# Side-chain replacements in a nanobody against a bacterial 2OG-Fe dioxygenase

The target is a bacterial protein of the 2OG-Fe dioxygenase family.

Target sequence: MKKTTHTTEPFYLELGQLTRQCVNHLSPSFDRLPNNPYADGSYRIRRYSRFCFLQGHLEHLPTHPFVQDESINHFQGNVVRRYEELEGVVIEDPMFLEMFEHFKHMSGVEYGTHIEVHQLRIFADHQKAEVAPEGIHQDGFDRIGIYVIQRHNIEGGSINVHLSENSPAFISHAFDHGEFVILNDKKFFHSAKAIEPSDGDLGYMDVFVLTANLYH

Starting nanobody, numbered sequentially along the chain: QVQLQESGGGLVQAGGSLRLSCAASGRTDGIDVMGWYRQAPGKERELVATIPRGGRTLYADSVRGRFTIARDNAKNTVYLQMNSLNPEDTAVYYCNAARFSLFGLSSTYYWGQGTQVTVSS

In silico complex, binder last:
């Protein structure tokens, strides 16, 4: 690992906004997300892909089972989750790169970094749906980017950032179309409010989540 | 951290009914989804039904219309009412609790020891 003397300040968080063109290009693919056969499948659907982030393009990496936290299942193991990959029309769209460019320029993700991408829709159908049911939590990534692509017929769903598991949020915001946050998920904790349908009809929130661990 | 205690299994005649119960104890805050899975001899464990804290239930196609899942959040208890049982329903039934982080980026599944349901022809 090459040591640099210019990286003495820690990264905390950054807020931003995607262009309208990016939002418009990415929004339609959420209507084609497949059913989710796992425990949260009544209110959350997703696609998952992995990329190597390069200058001007993404190298699509082979997928693998989504397994995050096996260390706490001593006897029966965690459920291994396998999701369909992002659609080719999304991956090949130049507007897809905008999220990755923000990840690099705002938070110091370098070219060559492997980035996991989750494309998610959370439904509120007559009842509320939890966005972060575990509450105040830390997933332990060096960088996590949460890009809200669209909201339809919902209230709530604020993303909250905390200094500790026991502190009130110092950022609490219901992100609108194209708004995003990138944060150091080793320094901060996050939570979210549930979403509720505004008028009793189906509501949903569409999100891309990008995660990365940096080299040391 | 989370202990699950199932009850209500047993031997029942085809066409009959059983009601399973499962109580969660320990660090139950943040449990999102509770549910039931089953495993018949020689087969993989399969989802039967799930119920989030405040949302829609999910059922396997094979049990829809015959089984009903319900949850008492105050007691951290989930129930499975099984009606119109047939021999294909014979299995060990496992209670499950699942904790999900923001957007389900990570998950933790907790399991009970299982309760035998046997449906005689």
């Amino acid at each position: 690992m090459k040591k640099t003397t210019h990286t003495t300040e820690p990264f905390y968080l950054e807020l931003g906004q995607l262009t309208r063109q990016c939002v418009n290009h990415l929004s339609p693919s959420f209507d084609r997300l497949p059913n989710n056969p796992y425990a949260d499948g009544s209110y959350r659907i997703r696609r998952y892909s992995r990329f190597c982030f390069l200058q001007g393009h993404l190298e699509h990496l082979p997928t693998h089972p989504f397994v995050q936290d096996e260390s706490i299942n001593h006897f029966q193991g965690n459920v291994v989750r396998r999701y369909e990959e992002l659609e080719g029309v999304v991956i090949e769209d130049p507007m897809f790169l905008e999220m990755f460019e923000h990840f690099k320029h705002m938070s110091g993700v370098e070219y060559g970094t492997h980035i996991e991408v989750h494309q998610l829709r959370i439904f509120a159908d007559h009842q509320k749906a939890e966005v972060a049911p575990e509450g105040i939590h830390q997933d332990g990534f060096d960088r996590i980017g949460i890009y809200v692509i669209q909201r339809h017929n919902i209230e709530g769903g604020s993303i909250n950032v905390h200094l500790s598991e026991n502190s009130p949020a110092f950022i609490s915001h219901a992100f609108d179309h194209g708004e995003f946050v990138i944060l150091n998920d080793k320094k901060f904790f996050h939570s979210a409010k549930a979403i509720e349908p505004s008028d009793g009809d189906l509501g949903y929130m569409d999100v891309f989540v990008l995660t990365a661990n940096l080299y040391h | 951290q989370v202990q699950l205690q199932e009850s209500g299994g047993g031997l029942v005649q085809a066409g009959g009914s059983l009601r399973l119960s499962c109580a969660a104890s320990g660090r139950t805050d943040g449990i999102d989804v509770m549910g039931w899975y089953r495993q018949a001899p020689g087969k993989e464990r399969e989802l039967v039904a799930t119920i989030p804290r405040g949302g829609r239930t999910l059922y396997a196609d094979s049990v829809r219309g015959r089984f009903t899942i319900a949850r008492d959040n105050a007691k951290n208890t989930v129930y499975l009412q099984m009606n119109s049982l047939n021999p294909e329903d014979t299995a060990v039934y496992y209670c499950n609790a699942a904790r999900f982080s923001l957007f389900g980026l990570s998950s933790t599944y907790y399991w009970g020891q299982g309760t035998q349901v046997t449906v005689s022809s």

Every structure and binding outcome described here comes from computational prediction, not from measurement.

## Variant 1: R56K+F103I+Y109F

The starting nanobody is the first parent. Its CDR2 residue R56 forms a salt bridge with target D125. In CDR3, F103 sits in a hydrophobic pocket that includes target I122, I146, I159 and V207, while Y109 rests against target A39 and V79.

Computed binding goes down, and the parent stays. The nanobody shifts, K56 lacks the salt bridge, and I103 reaches less of the pocket. Either loss could matter, even though each replacement looks conservative.

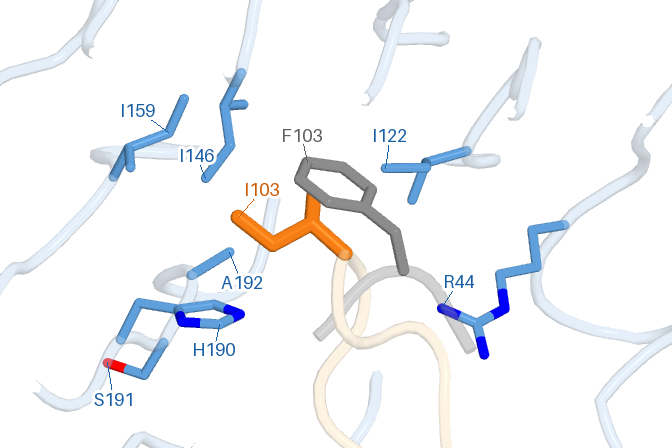
F103I, with the old side chain gray, the new one orange, and target residues including I122, I146 and I159 blue. Dashes in these pictures mark polar contacts in a single prediction; some don't hold up in repeat predictions, and the text doesn't count them.

## Variant 2: D32Y+S101M+S106N

D32 in CDR1 hydrogen-bonds to target Y43. The CDR3 serines S101 and S106 both hydrogen-bond to target D139.

The combination is predicted to impair binding severely and is dropped. No reliable complex emerges, so the new contacts are unknown. Larger side chains may disrupt these close polar interactions, but no single replacement can be blamed.

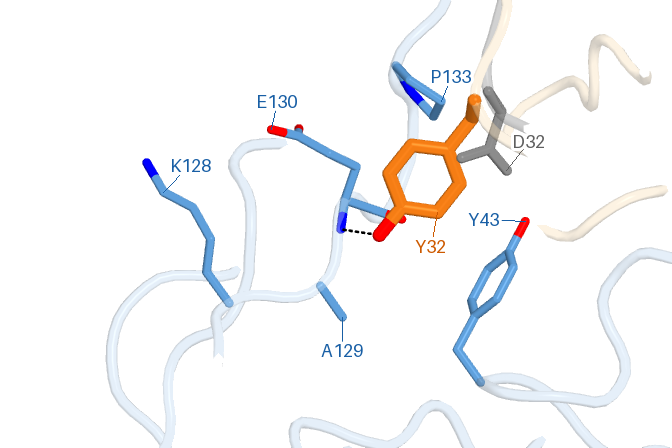
D32Y, shown with target Y43, K128 and P133.

## Variant 3: G30D+G54A+S106F

G30 in CDR1 only grazes target P133, as G54 in CDR2 does target Q127 and K128. S106 offers its hydroxyl to target D139.

This set is computed to be unfavorable. A54 now meets target K128 and F106 lies against target Q68 and E70, but D30 finds no lasting partner. Phenylalanine cannot supply the hydrogen bond to target D139, a plausible cost alongside the lost bond between binder D32 and target Y43.

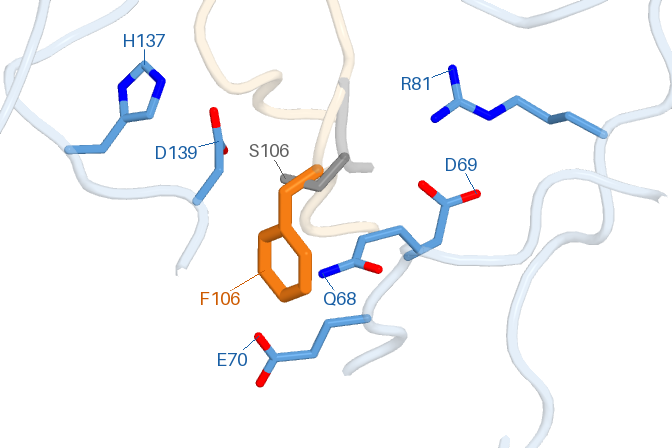
S106F, shown with target Q68, E70 and D139.

## Variant 4: V33Y+L105S+Y109F

V33 in CDR1 touches target A39. In CDR3, L105 lies against target H118 and V209, and Y109 against target A39 and V79.

Computed binding goes down sharply, and the nanobody can no longer be placed with confidence. Crowding at position 33 or the loss of hydrophobic surface at 105 might be responsible, though there are no dependable contacts to check.

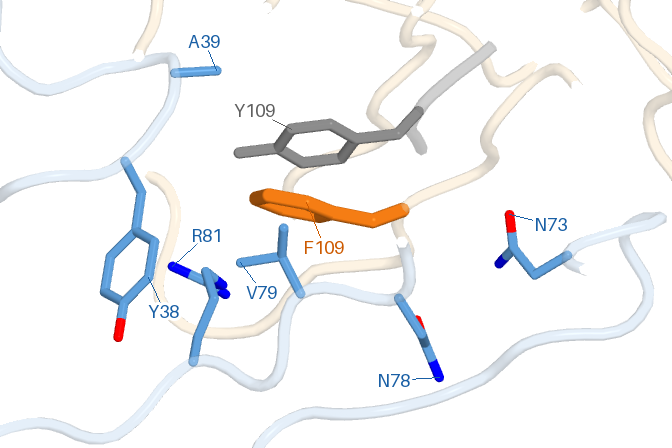
Y109F, shown with target A39, V79 and R81.

## Variant 5: R53P+S101G+Y109R

R53 in CDR2 brushes target P133. S101 contacts target H137 and D139, and Y109 leans on target A39 and V79.

Together the replacements are predicted to impair binding. G101 has no hydroxyl for target D139. R109 gains backbone hydrogen bonds with target E70 and I72, but brings a positive charge close to target R81. Repulsion and the missing hydroxyl may outweigh those gains.

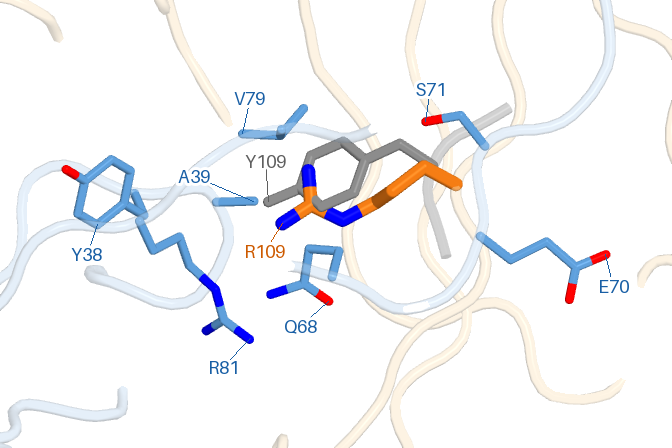
Y109R, shown with target E70, V79 and R81.

## Variant 6: T50S

T50 in CDR2 sits against target A39. Serine keeps its hydroxyl and removes its methyl group.

Computed binding is about the same, so the parent is retained. S50 hydrogen-bonds to the backbone of target A39, which may offset the packing it gives up.

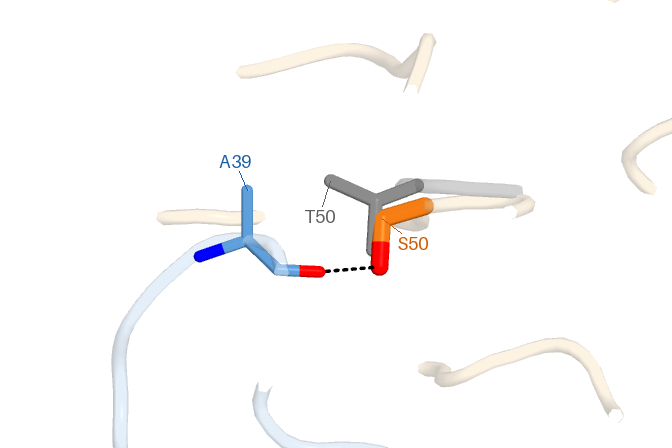
T50S, shown with target A39.

## Variant 7: R56L+F100L+Y109F

R56 pairs with target D125. F100 in CDR3 covers target A39, D40 and P133, and Y109 also touches target A39.

This variant is computed to be strongly unfavorable and yields no trustworthy binding arrangement. Removing a salt bridge while shrinking an aromatic contact is a possible explanation, but the effects cannot be separated.

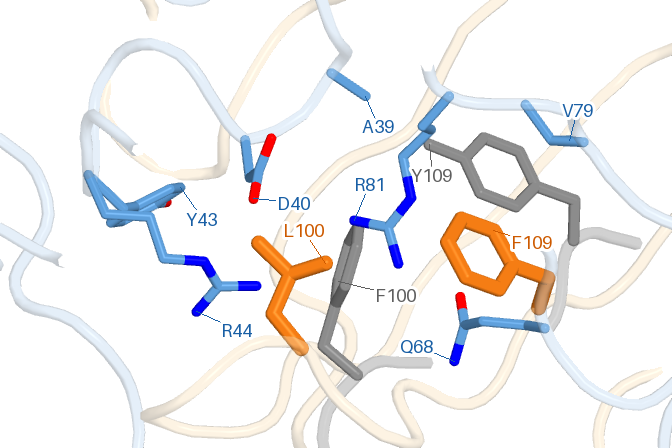
F100L+Y109F, shown with target A39, D40, V79 and R81.

## Variant 8: F103V

F103 fills the hydrophobic pocket, and its backbone hydrogen-bonds to target R46 and V131.

With this replacement alone, computed binding goes down steeply. V103 merely skims the pocket lining, and binder D32 and F100 lose hydrogen bonds elsewhere. Valine is hydrophobic but probably too short, which suggests that filling this pocket helps seat the rest of the interface.

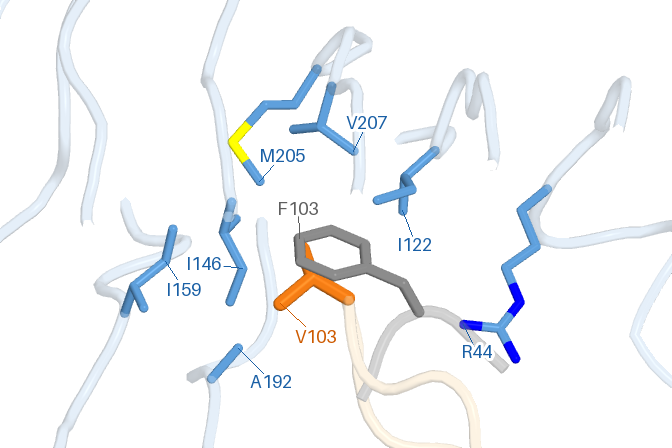
F103V, shown with target I122, I146, I159 and V207.

## Variant 9: S106T

S106 hydrogen-bonds to target D139. Threonine adds a methyl group beside the hydroxyl.

Predicted binding hardly changes, and serine stays. T106 makes the same hydrogen bond, so this position appears to accept a little extra bulk when the hydroxyl is preserved.

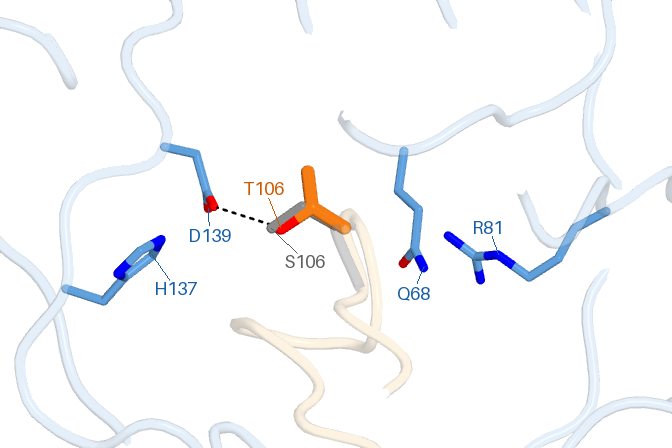
S106T, shown with target H137 and D139.

## Variant 10: S107A

S107 in CDR3 makes only glancing contact with target D69 and R81.

The replacement is predicted to improve binding, and this variant becomes the parent. A107 forms a backbone-to-backbone hydrogen bond with target E70, and binder T50 gains a bond to the backbone of target A39. Because alanine's side chain cannot hydrogen-bond, the benefit is probably indirect: shedding a little-used hydroxyl may let the loop settle closer.

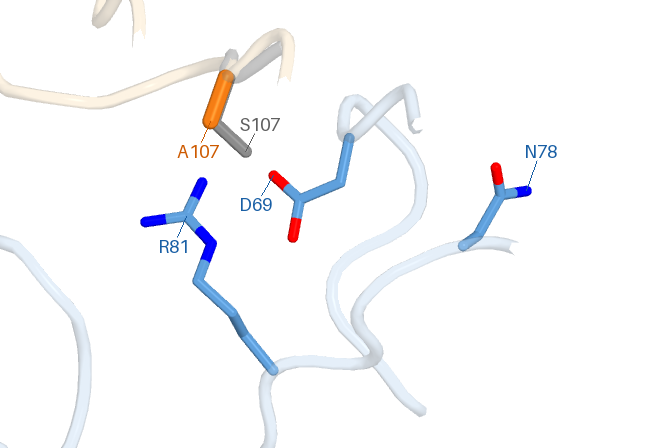
S107A, shown with target D69, N78 and R81.

## Variant 11: D29F+V33T+P52S

In CDR1, D29 has no consistent target contact and V33 touches target A39. P52 in CDR2 rests on target Y43.

Computed binding goes up, and all three replacements join S107A in the parent. T33 and S52 keep their predecessors' partners, while F29 grazes target E134. Binder R56 moves its packing from target D125 to target S42 and Y43. Removing proline may let CDR2 adjust, but the contacts do not clearly explain the gain.

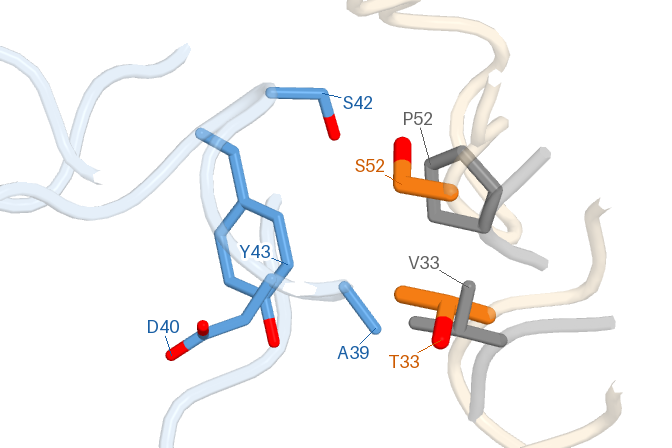
V33T+P52S, shown with target A39, S42 and Y43.

## Variant 12: A98G+L102F+Y109E

All three positions lie in CDR3. A98 scarcely reaches target A39, and L102 touches target A132 and H190. In this parent, Y109 lies against target D69 and V79 and makes backbone hydrogen bonds with target E70 and I72.

The combination is computed to be favorable and is carried forward. E109 forms a salt bridge with target R81, F102 nestles among target I122, A192, I195 and M205, and G98 has no stable contact. Charge pairing is an attractive explanation, since arginine at 109 met a like charge in variant 5, but this variant does not isolate it.

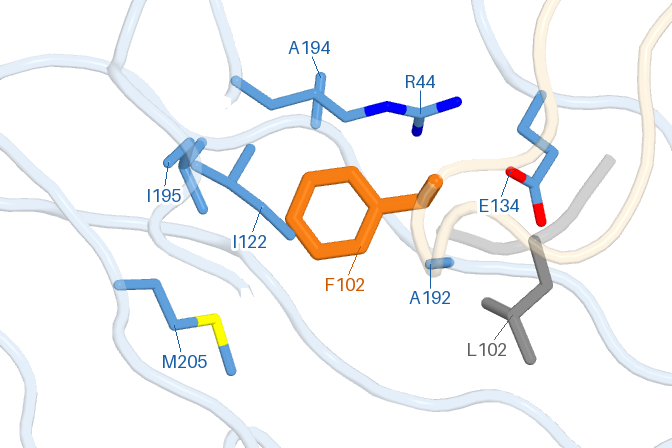
L102F, shown with target I122, A192, I195 and M205.

## Variant 13: F29Y

F29 in CDR1 now rests on target P133. Tyrosine adds a hydroxyl to its ring.

The change is computed to be neutral and is not adopted. Y29 lies against the neighboring target A132 instead, apparently trading one modest contact for another.

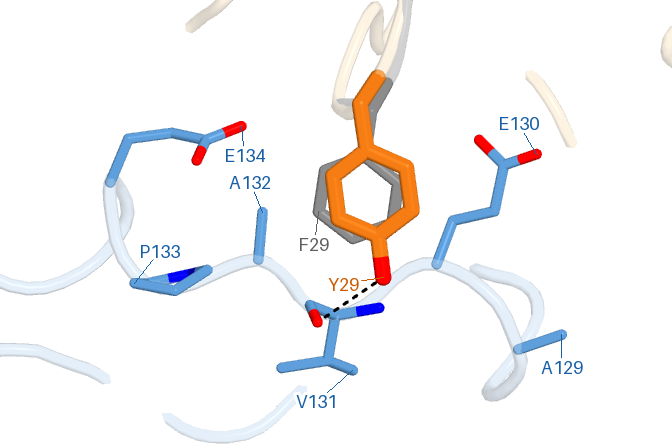
F29Y, shown with target A132, P133 and E134.

## Variant 14: S52A

S52 in CDR2 hydrogen-bonds to target D125 through its side chain and to target S42 through its backbone.

Computed binding stays roughly level, and the parent keeps serine. A52 loses those bonds and only brushes target S42, Y43 and D125. The bonds may be worth little overall, as often happens when water can satisfy the same polar groups.

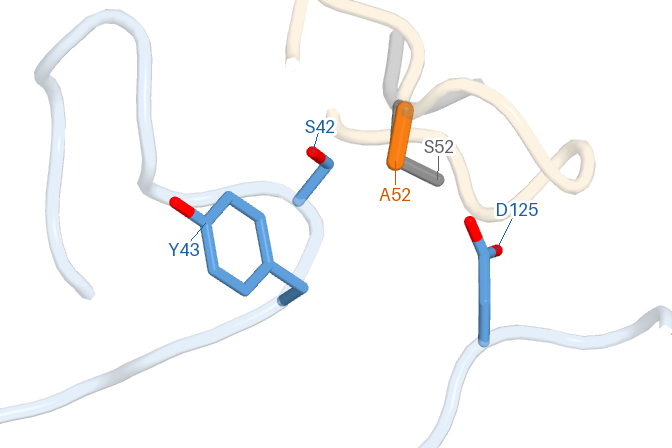
S52A, shown with target S42, Y43 and D125.

## Variant 15: F103I

In the current parent, F103 contacts target I146, I159, A192, V207 and V209.

Isoleucine is predicted to impair binding, so phenylalanine stays. I103 retains only target I146 and V209, and binder F102, G104 and L105 all lose interactions. As with valine, the smaller branched side chain seems to underfill the pocket and unsettle the loop.

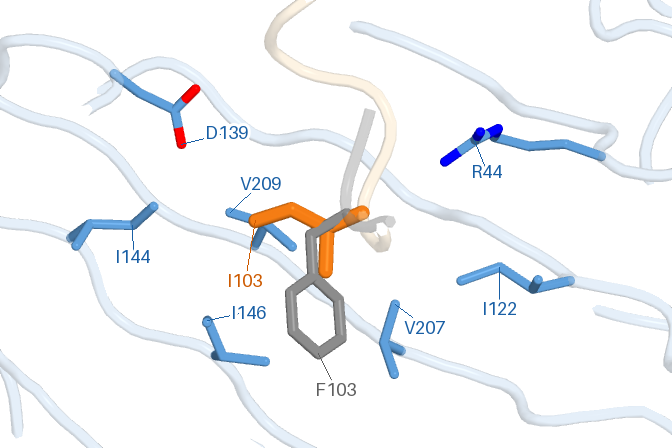
F103I, shown with target I146, V207 and V209.

## Variant 16: F102L

This replacement restores the starting leucine. F102 touches target I122, A192, I195 and M205, and its backbone hydrogen-bonds to target R44 and E134.

Predicted binding is essentially unchanged, and F102 is kept. L102 preserves the backbone bonds and much of the packing, so an aromatic ring seems optional here. The gain in variant 12 therefore more likely comes from Y109E, A98G or both.

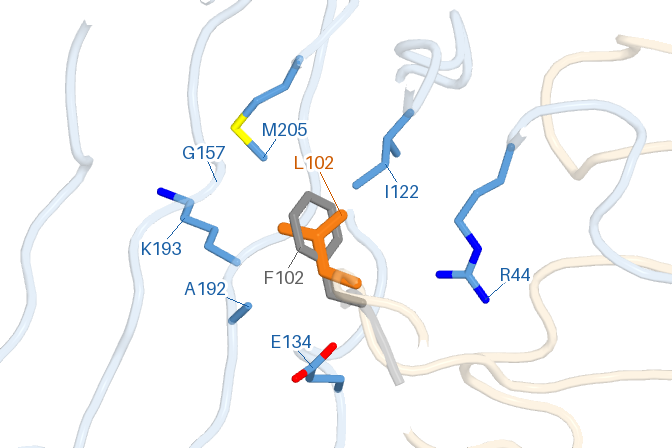
F102L, shown with target I122, G157, A192 and M205.

## Variant 17: L58V

L58 in CDR2 lies across target G41 and S42.

Computed binding goes down, and leucine remains. V58 touches the same residues, while binder R53 loses its packing against target E130. These contacts explain little, although a shorter side chain that branches near the backbone may fit less snugly.

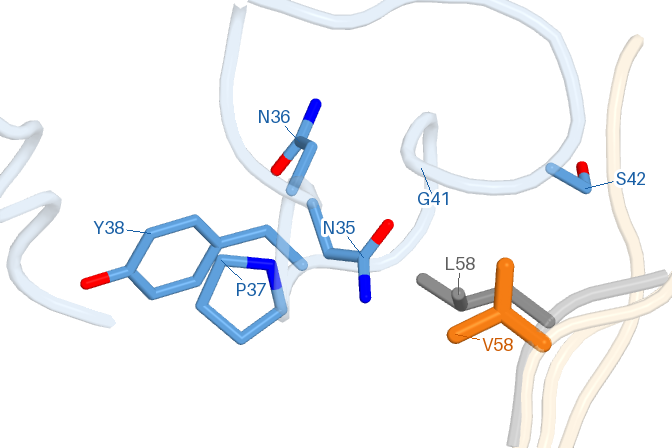
L58V, shown with target P37, G41 and S42.

## Variant 18: L58Q+S101G+A107S

L58 covers target G41 and S42, the backbone of S101 hydrogen-bonds to target R44, and A107 now touches target Q68.

This set is computed to be unfavorable, leaving the parent in place. Q58 adds hydrogen bonds to the backbone of target N36 and S42, S107 bonds to target D69 and E70, and G101 keeps its backbone bond. However, binder Y37, L47 and T50 lose contacts. The new polar interactions may not repay those losses and the cost of displacing water, though the responsible replacement is unknown.

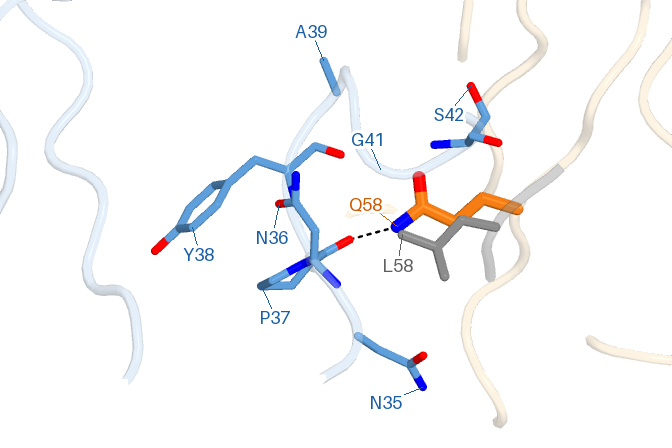
L58Q, shown with target N36, G41 and S42.

## The final design: D29F+V33T+P52S+A98G+L102F+S107A+Y109E

Variant 12 is the best design overall. Its computed binding is far above that of the starting nanobody, and its interface is predicted with confidence.

Final sequence: QVQLQESGGGLVQAGGSLRLSCAASGRTFGIDTMGWYRQAPGKERELVATISRGGRTLYADSVRGRFTIARDNAKNTVYLQMNSLNPEDTAVYYCNAGRFSFFGLSATEYWGQGTQVTVSS

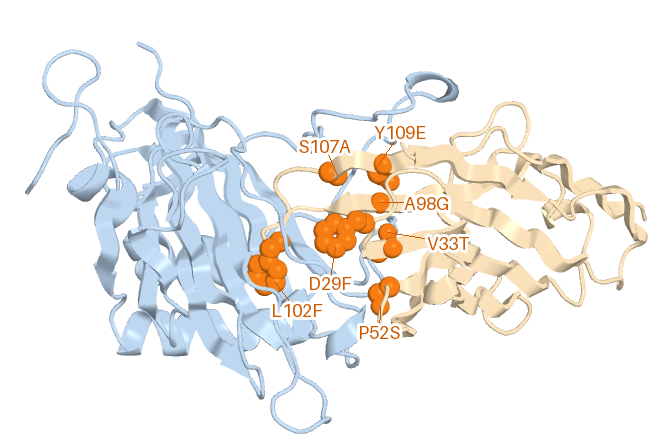
The whole final complex, with the target pale blue, the binder pale orange, and side chains that differ from the start as orange spheres.

## What this target wants from a binder

The predictions favor a CDR3 that fills the target's hydrophobic pocket. The clearest preference is phenylalanine at binder position 103, against target I146, I159, A192, V207 and V209. Position 102 accepts either leucine or phenylalanine. Binder F100 and L105 add packing on either side, although their importance is suggested only by combined replacements.

Around this core, the models favor a small hydroxyl-bearing residue at binder position 106, serine or threonine, facing target D139, and alanine over serine at 107. Glutamate at 109 complements target R81 and is a likely, though unisolated, contributor. In CDR2, leucine is preferred over valine at 58, against target G41 and S42. Other binder positions are more forgiving: 29 takes phenylalanine or tyrosine, 50 threonine or serine, and 52 serine or alanine.

The predictions argue most directly against shrinking binder F103 or L58. Less certainly, because the evidence comes from combinations, they disfavor a bulky residue at 106, replacing S101, and placing a positive charge beside target R81. Extra hydrogen bonds do not reliably raise computed binding when existing packing is lost along the way.